Scientist: The target is a bacterial 2Fe-2S ferredoxin: MPHIKFLNNGEESCIHADTGSTVMSVATMNNVNGIVAECGGGCSCATCHVYVEGGWFDKLEPAAPEELELLEFLEGVQPNSRLSCQIAMDTELDGLTVSVPPQQG

The starting binder is an antibody Fv, numbered sequentially along each chain: VH: EVQLQESGPSLVKPSQTLSLTCSVTGVSDNIYRRNWIRKFPGNKFEYMGYIRYDGDIYYNPSLKSRISFTRDTSKNQFYLKLNSVTTEDTATYYCAIKGLRIWGAGTTVTVSS VL: DVVMTQSPVSLPVSLGDQASISCRSSQSVLDSKGNAGLHWFLQKPGQSPKLLIYKVSNRLSGVPDRFSGSGSGTDFTFKISRVEAEDLGVYFCFQYPVDSMTFGGGTKLEIK

Predicted starting complex, target first:
Amino acid sequence: MPHIKFLNNGEESCIHADTGSTVMSVATMNNVNGIVAECGGGCSCATCHVYVEGGWFDKLEPAAPEELELLEFLEGVQPNSRLSCQIAMDTELDGLTVSVPPQQG
Amino acid sequence: EVQLQESGPSLVKPSQTLSLTCSVTGVSDNIYRRNWIRKFPGNKFEYMGYIRYDGDIYYNPSLKSRISFTRDTSKNQFYLKLNSVTTEDTATYYCAIKGLRIWGAGTTVTVSS
Amino acid sequence: DVVMTQSPVSLPVSLGDQASISCRSSQSVLDSKGNAGLHWFLQKPGQSPKLLIYKVSNRLSGVPDRFSGSGSGTDFTFKISRVEAEDLGVYFCFQYPVDSMTFGGGTKLEIK
């Protein structure tokens, strides 16, 4: 069963994630602070912003054009920014590490 | 603070090339599209296109034969060239970033002989 | 090309009135996920345009909740629940990413 590491304000949470679950859904079901998810993962708002850490960014499926557009509306966007609602877990992503931005939106 | 400032000539003769510079300050790392937009007399906007940090470029099809975008990351600048201008290219030219949330003040360019 | 048609061209209101602005596209502006790339801007006299609402209904941080957007497909509406003096100016819709990126012709909100 794959795991996700959430880095938030100097603390690390390592959480089990079912294959097919999004990083956002795992975070919200486990009360990870700072991921708001107002739109519920519909890719129509940007309250699930994370930074993908380490070499993990290049292992993800590239962000779809719709995700890239939404990311441009956010504060604090970096080259390793993704919307966590658009990252689906599988066994190849075991150990995926993301950090929570200090602010959403 | 993120700030954008357009610079270039205020008067260009027909058939010449219009060259504009957008200078960006207050951003240390920026993946945002770097956009050009113009506003004609009569309050009509035209989106001209963008250049992105990874080299992706979009040109408005109505301009594609005459327009080019470049950038200089070391100066935090990006550039518009519009060839073969006519009086119909008279407009206020804006640059914008961050999903069109941050705009420059605009620079008015008149094309007149 | 996608043509964006705004109505009305001019909208006289009294302070405190509700205002409603329509934007219609010549073809669907839905992306592959079924979301519309339809945005709303305000340009006040002597100022640069200001984005208020992105992707139909999302207010930017700092935009008052009296501003709202709705619609789908080809028909979009921007509303102000109670017009204030600072709301005056020209409102534009802007569509992306279908065919080309285009602005509507603008709606001037003015006191009368």
């Amino acid at each position: 069963m794959p795991h996700i590491k959430f880095l938030n304000n100097g603390e690390e949470s390592c959480i089990h994630a079912d294959t097919g679950s999004t990083v956002m859904s795992v975070a919200t079901m486990n009360n990870v602070n700072g991921i708001v998810a107002e739109c519920g993962g519909g890719c129509s708002c940007a309250t699930c912003h994370v930074y993908v850490e380490g070499g993990w960014f290049d292992k993800l499926e590239p962000a779809a054009p719709e995700e890239l557009e939404l990311l441009e509306f956010l504060e604090g966007v970096q080259p390793n920014s993704r919307l966590s609602c658009q990252i689906a877990m599988d066994t190849e992503l075991d150990g995926l590490t993301v950090s929570v931005p200090p602010q959403q939106g | 603070e993120v700030q954008l400032q357009e610079s270039g000539p205020s008067l260009v003769k027909p058939s010449q090339t219009l060259s504009l510079t957008c200078s960006v300050t207050g951003v240390s790392d920026n993946i945002y599209r770097r956009n050009w937009i113009r506003k004609f007399p009569g309050n009509k906007f035209e989106y001209m296109g963008y250049i992105r940090y990874d080299g992706d470029i979009y040109y408005n099809p109505s301009l594609k034969s005459r327009i080019s975008f470049t950038r200089d990351t070391s100066k935090n600048q990006f550039y518009l060239k519009l060839n073969s201008v006519t009086t119909e290219d008279t407009a206020t030219y804006y640059c914008a970033i961050k999903g069109l949330r941050i705009w420059g003040a605009g620079t008015t360019v008149t094309v007149s002989s | 090309d996608v043509v964006m048609t705004q109505s009305p061209v001019s909208l006289p209101v009294s302070l405190g009135d509700q205002a409603s602005i329509s934007c219609r596209s010549s073809q669907s502006v839905l992306d592959s996920k079924g979301n519309a790339g339809l945005h709303w801007f305000l340009q006040k006299p002597g100022q640069s345009p200001k984005l208020l609402i992105y992707k139909v209904s999302n207010r930017l941080s700092g935009v008052p909740d009296r501003f709202s957007g709705s619609g789908s497909g080809t028909d979009f509406t921007f509303k102000i629940s109670r017009v204030e003096a600072e709301d005056l100016g020209v409102y534009f819709c802007f569509q992306y990413p279908v065919d080309s990126m285009t602005f509507g012709g603008g709606t001037k909100l003015e006191i009368k």

Where do they meet?

Colleague: Mainly along the target's acidic, largely helical stretch from P65 to F73, the following loop through P79, and the loop from G42 to C45. All structures and effects on binding here are a model's predictions, not measurements.

Scientist: In the first trial, should heavy-chain I31→L bind worse than the starting design?

Colleague: No, it should bind about the same. Isoleucine in CDR-H1 lies against target V77, Q78 and P79. Leucine keeps only P79, and heavy-chain Y32 loses its hydrogen bond to the target's L74 backbone, apparently at little cost. The start remains the working design.

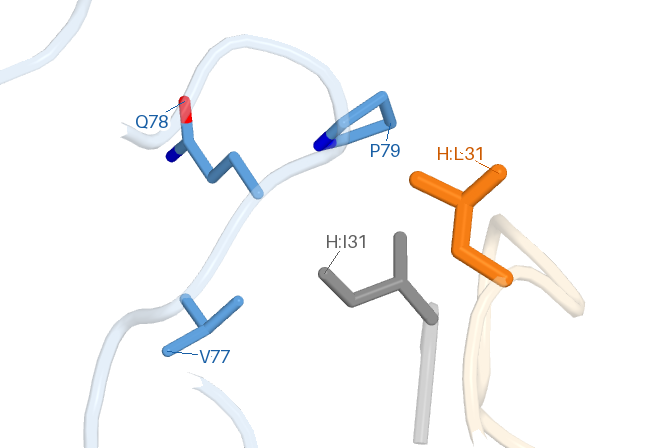
Heavy-chain I31→L beside target V77, Q78 and P79, with the old side chain gray, the new one orange and the target blue. The close-ups each come from a single predicted structure, whose polar contacts are dashed; the text follows the consensus of the predictions, so the two can differ.

Scientist: Give me a call on light-chain Y54→A: keep, cut or indifferent?

Colleague: Cut; predicted binding worsens sharply. This framework tyrosine rests against target L70 and F73. With alanine, the model cannot place the binder reliably, perhaps because a methyl group leaves that hydrophobic patch uncovered.

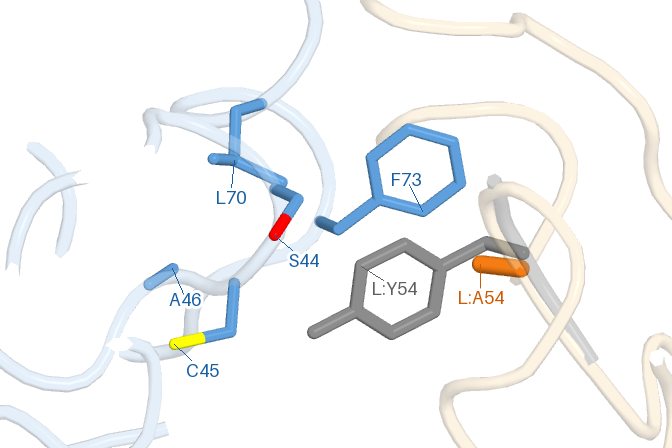
Light-chain Y54→A, laid onto the earlier pose, near target L70 and F73.

Scientist: What does light-chain K55→R do to affinity?

Colleague: Nothing meaningful is predicted, so lysine stays. Both residues at this CDR-L2 position hydrogen-bond to the target's C43 backbone. Arginine adds a salt bridge to E69 and contact with L70, yet these bring no clear gain.

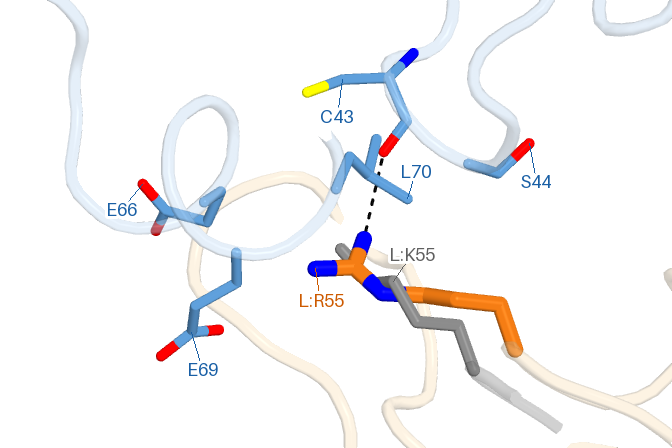
Light-chain K55→R with target C43, E69 and L70.

Scientist: Should light-chain Y96→N weaken binding?

Colleague: No, it is expected to match the working design, which stays unchanged. In CDR-L3, the ring's packing against target E69 gives way to a hydrogen bond, seemingly an even trade.

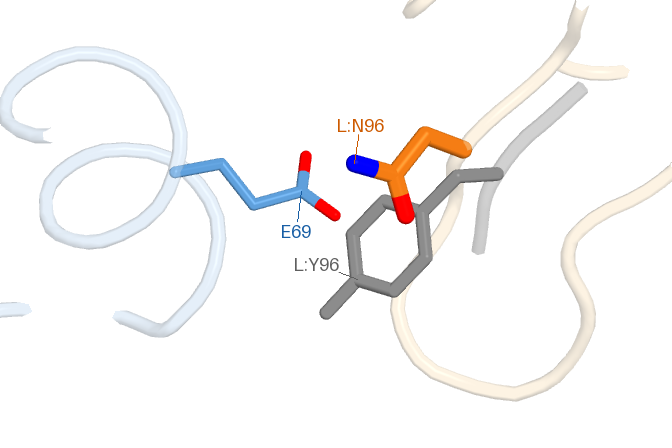
Light-chain Y96→N beside target E69.

Scientist: Keep or cut heavy-chain R33→D with light-chain N58→Y?

Colleague: Cut; computed binding worsens, and no dependable pose emerges. R33 forms a salt bridge to target E69 and lies against E72, so aspartate would put negative charge among acids. N58 hydrogen-bonds to the target's S44 backbone and touches C45, where tyrosine may be too bulky. Either mutation could be responsible.

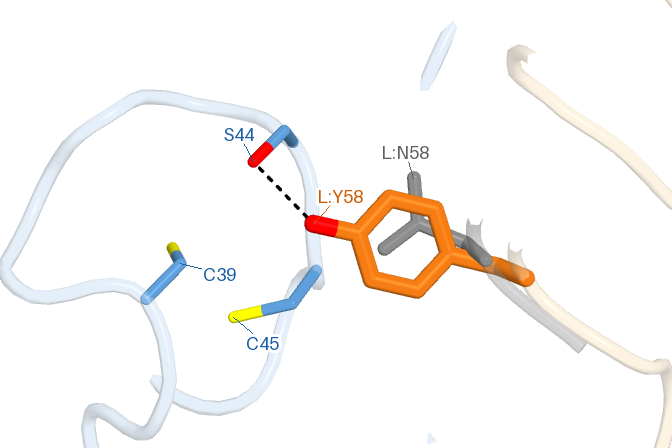
Light-chain N58→Y near target C39, S44 and C45.

Scientist: How do heavy-chain R101→I and light-chain K33→L together affect affinity?

Colleague: They raise predicted affinity, and both enter the working design. In CDR-H3, arginine's salt bridge to target E75 and hydrogen bonds to the F73 and L74 backbone give way to isoleucine packing against F73. In CDR-L1, leucine keeps lysine's contact with target E66 and adds C43. Heavy-chain K98 also gains hydrogen bonds to the target's E72 and L74 backbone, while heavy-chain Y32 and light-chain N35 lose bonds to the target's backbone. Better nonpolar packing may help, but neither mutation can be credited alone.

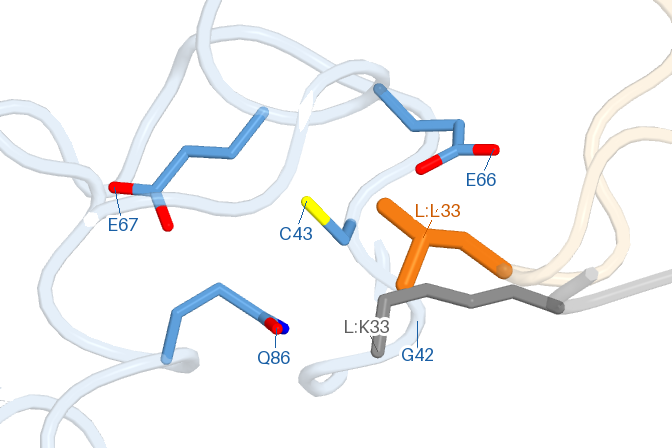
Light-chain K33→L near target C43, E66 and Q86.

Scientist: Should light-chain Y96→S bind worse than that design?

Colleague: No, it should bind better, and serine is carried forward. Its hydroxyl hydrogen-bonds to target E69 in place of the ring's packing, though heavy-chain R33 loses a salt bridge to target E72. Asparagine also bonded to E69 without a gain, so the bond alone is no explanation. Serine's smaller size or the intervening mutations may matter.

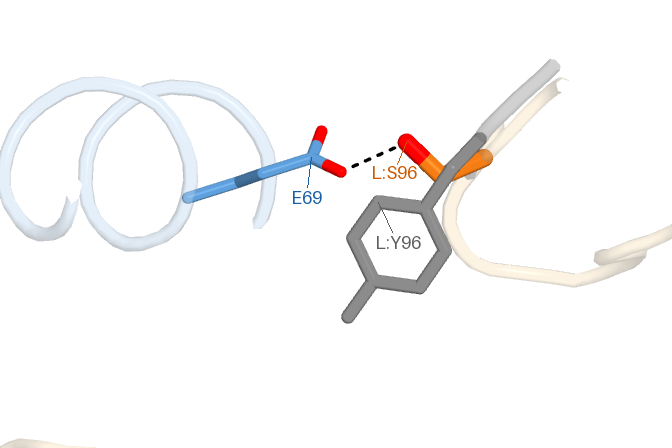
Light-chain Y96→S beside target E69.

Scientist: What is your call on light-chain S32→H with light-chain S61→R?

Colleague: Indifferent; modelled binding is flat, and neither is adopted. S32 hydrogen-bonds to target E66, whereas histidine leans on it and bonds through its own backbone. In CDR-L2, S61 only grazes target E75, while arginine forms a salt bridge to it. Again, an added charge pair comes without a net benefit.

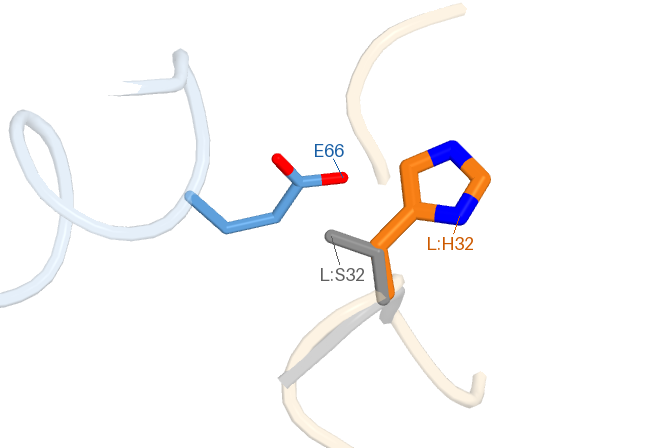
Light-chain S32→H beside target E66.

Scientist: What does light-chain H39→N do to affinity?

Colleague: Predicted affinity holds steady, and histidine stays. Its ring sits against target F73, which asparagine hardly reaches, so this particular contact seems dispensable.

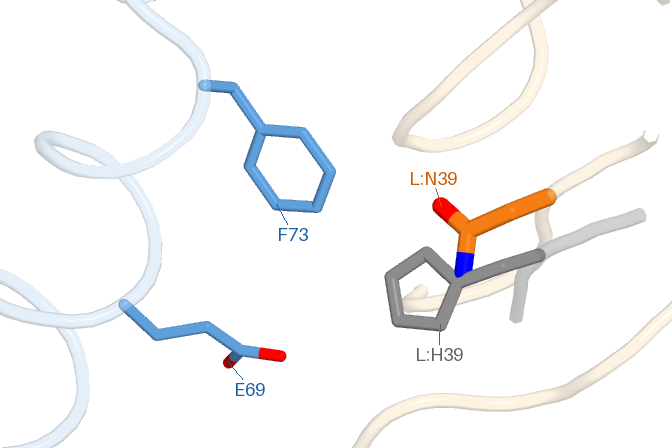
Light-chain H39→N near target E69 and F73.

Scientist: Should heavy-chain I101→Y with light-chain V98→T bind worse than the working design?

Colleague: Yes, the prediction is worse, so both are dropped. I101 touches target F73, and V98 in CDR-L3 touches target P65; neither replacement holds a lasting contact. Tyrosine may fit poorly, and threonine swaps a methyl for a hydroxyl, but their effects cannot be separated.

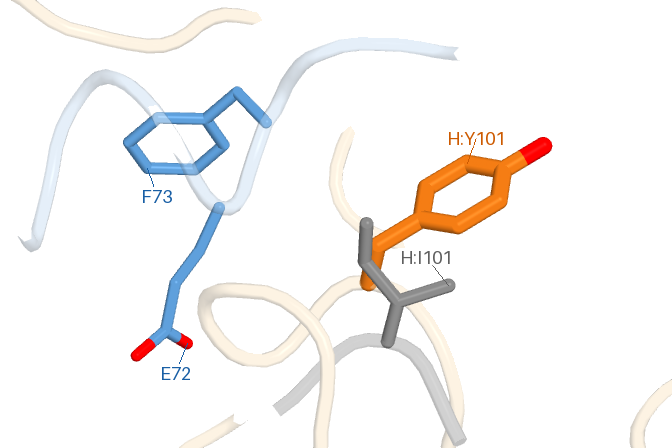
Heavy-chain I101→Y near target E72 and F73.

Scientist: Keep, cut or indifferent on heavy-chain K98→N?

Colleague: Cut; expected binding falls steeply. This CDR-H3 lysine hydrogen-bonds to the backbone of target E72 and L74. Asparagine only brushes them and V77, and the pose shifts. Heavy-chain G99 regains a backbone-to-backbone bond with target E72, which does not compensate. Lysine's reach and charge probably suit the carbonyls at the helix's end.

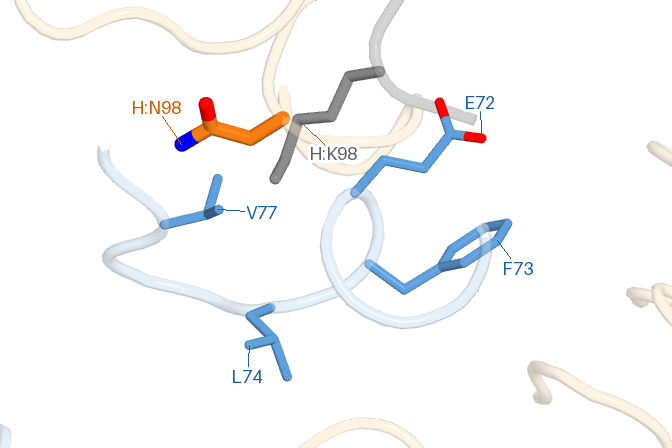
Heavy-chain K98→N near target E72, L74 and V77.

Scientist: What does light-chain Y54→A do to affinity in the current working design?

Colleague: It lowers predicted affinity greatly and is rejected again. The tyrosine now rests only on target F73, yet removing its ring still leaves no trustworthy pose. The adopted mutations apparently cannot stand in for it.

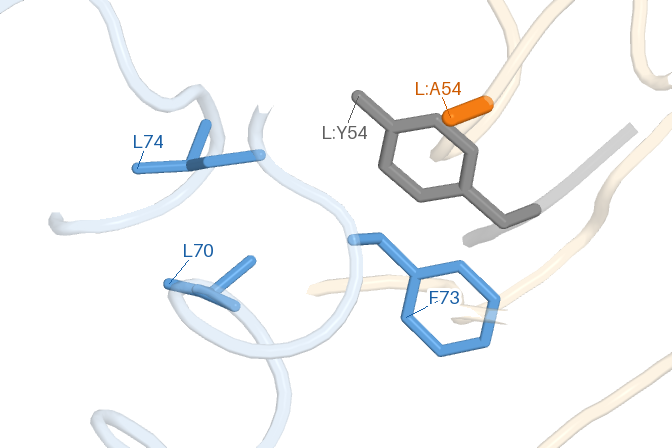
Light-chain Y54→A near target L70, F73 and L74.

Scientist: Should heavy-chain Y32→N with light-chain Y54→D weaken binding?

Colleague: Yes, it should be far weaker, with the binder's placement uncertain, so neither is kept. Y32 in CDR-H1 lies against target E72 and V77, and Y54 against F73. Both rings give way to small polar groups, one of them acidic near an acidic surface. Since losing Y54 alone is already so costly, this says little about Y32.

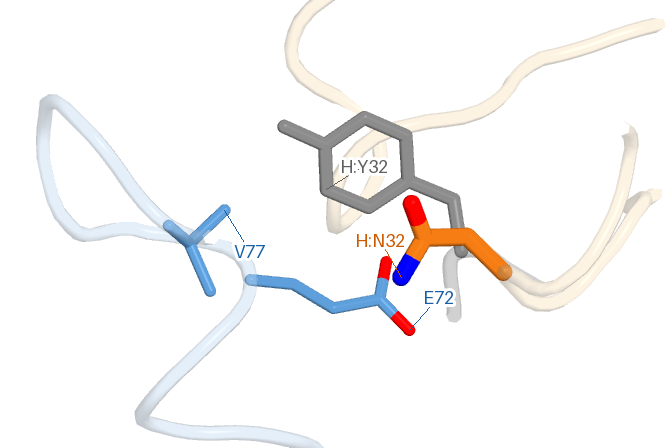
Heavy-chain Y32→N, laid onto the earlier pose, near target E72 and V77.

Scientist: Give me a call on heavy-chain I31→L in the current working design.

Colleague: Keep; predicted binding improves, and leucine joins the working design. Isoleucine here touches target V77 and P79, while leucine touches Q78 and P79. That small shift does not explain the gain. The same mutation was neutral at the start, so its value seems to depend on the surrounding design.

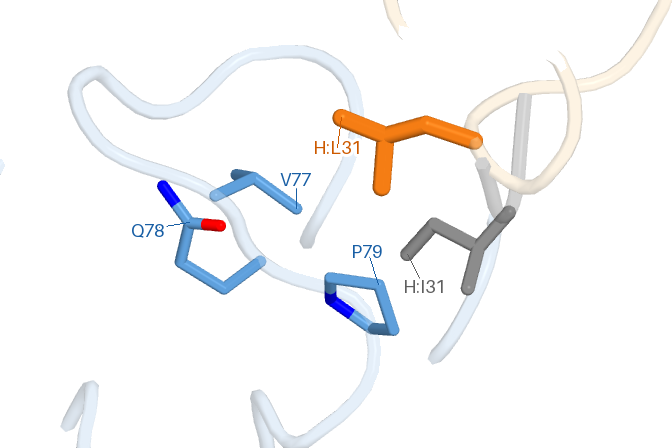
Heavy-chain I31→L in the updated design, beside target V77, Q78 and P79.

Scientist: What do heavy-chain Y53→Q and light-chain G37→M do to affinity?

Colleague: They raise computed affinity, and both are kept. Position 53 in CDR-H2 stays peripheral: tyrosine skims target L68, and glutamine skims L68 and E72. In CDR-L1, glycine makes no consistent contact, whereas methionine reaches target E69 and L70. Light-chain N35 also meets target L70, and heavy-chain R33 settles against target E69. Light-chain K55 loses a salt bridge it had formed to E69 but bonds to the target's S44 backbone, and light-chain D31 no longer sits near E69's like charge. Methionine plausibly fills a gap, though it is never tested alone.

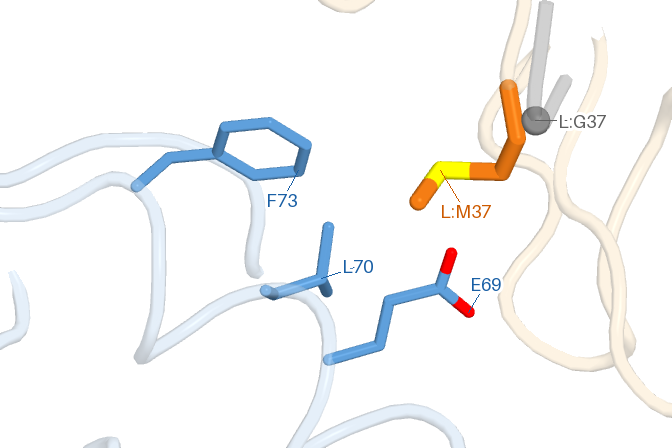
Light-chain G37→M beside target E69, L70 and F73.

Scientist: Which design is best overall?

Colleague: That last one, with a confidently modelled interface and far better predicted binding than the start. It carries heavy-chain I31→L, Y53→Q and R101→I, and light-chain K33→L, G37→M and Y96→S.

Its sequence is: VH: EVQLQESGPSLVKPSQTLSLTCSVTGVSDNLYRRNWIRKFPGNKFEYMGYIRQDGDIYYNPSLKSRISFTRDTSKNQFYLKLNSVTTEDTATYYCAIKGLIIWGAGTTVTVSS VL: DVVMTQSPVSLPVSLGDQASISCRSSQSVLDSLGNAMLHWFLQKPGQSPKLLIYKVSNRLSGVPDRFSGSGSGTDFTFKISRVEAEDLGVYFCFQSPVDSMTFGGGTKLEIK

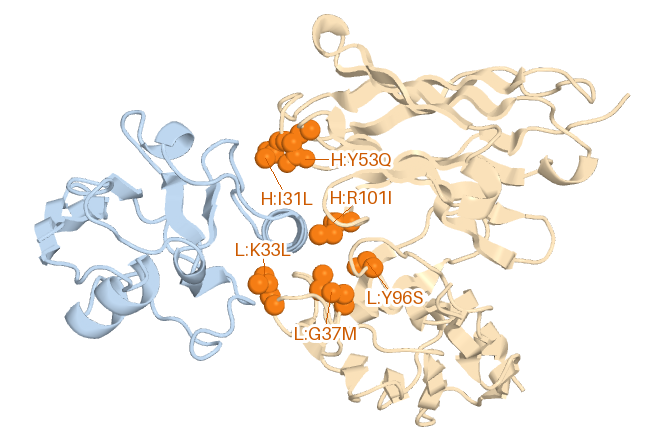
The whole final complex, with the target pale blue, the binder pale orange and side chains that differ from the start as orange spheres.

Scientist: So what does this target want from a binder?

Colleague: The predictions favor covering target F73 and L70 with aromatic and nonpolar side chains. Light-chain Y54 has the clearest support, with heavy-chain I101 and light-chain M37 each backed as part of a pair. They also favor a long, positive side chain at heavy-chain 98, reaching the target's E72 and L74 backbone.

Target E69 suits a small hydroxyl at light-chain 96 and retains its salt bridge with heavy-chain R33. At the edges, the best design has heavy-chain L31 and Y32 against the target's V77 to P79 loop, and light-chain L33 against target E66.

Avoid shrinking light-chain Y54 or heavy-chain K98. On evidence from paired mutations only, be wary of an acid at heavy-chain 33 or tyrosine at heavy-chain 101. And although the site is acidic, extra salt bridges bring no predicted gain in these trials.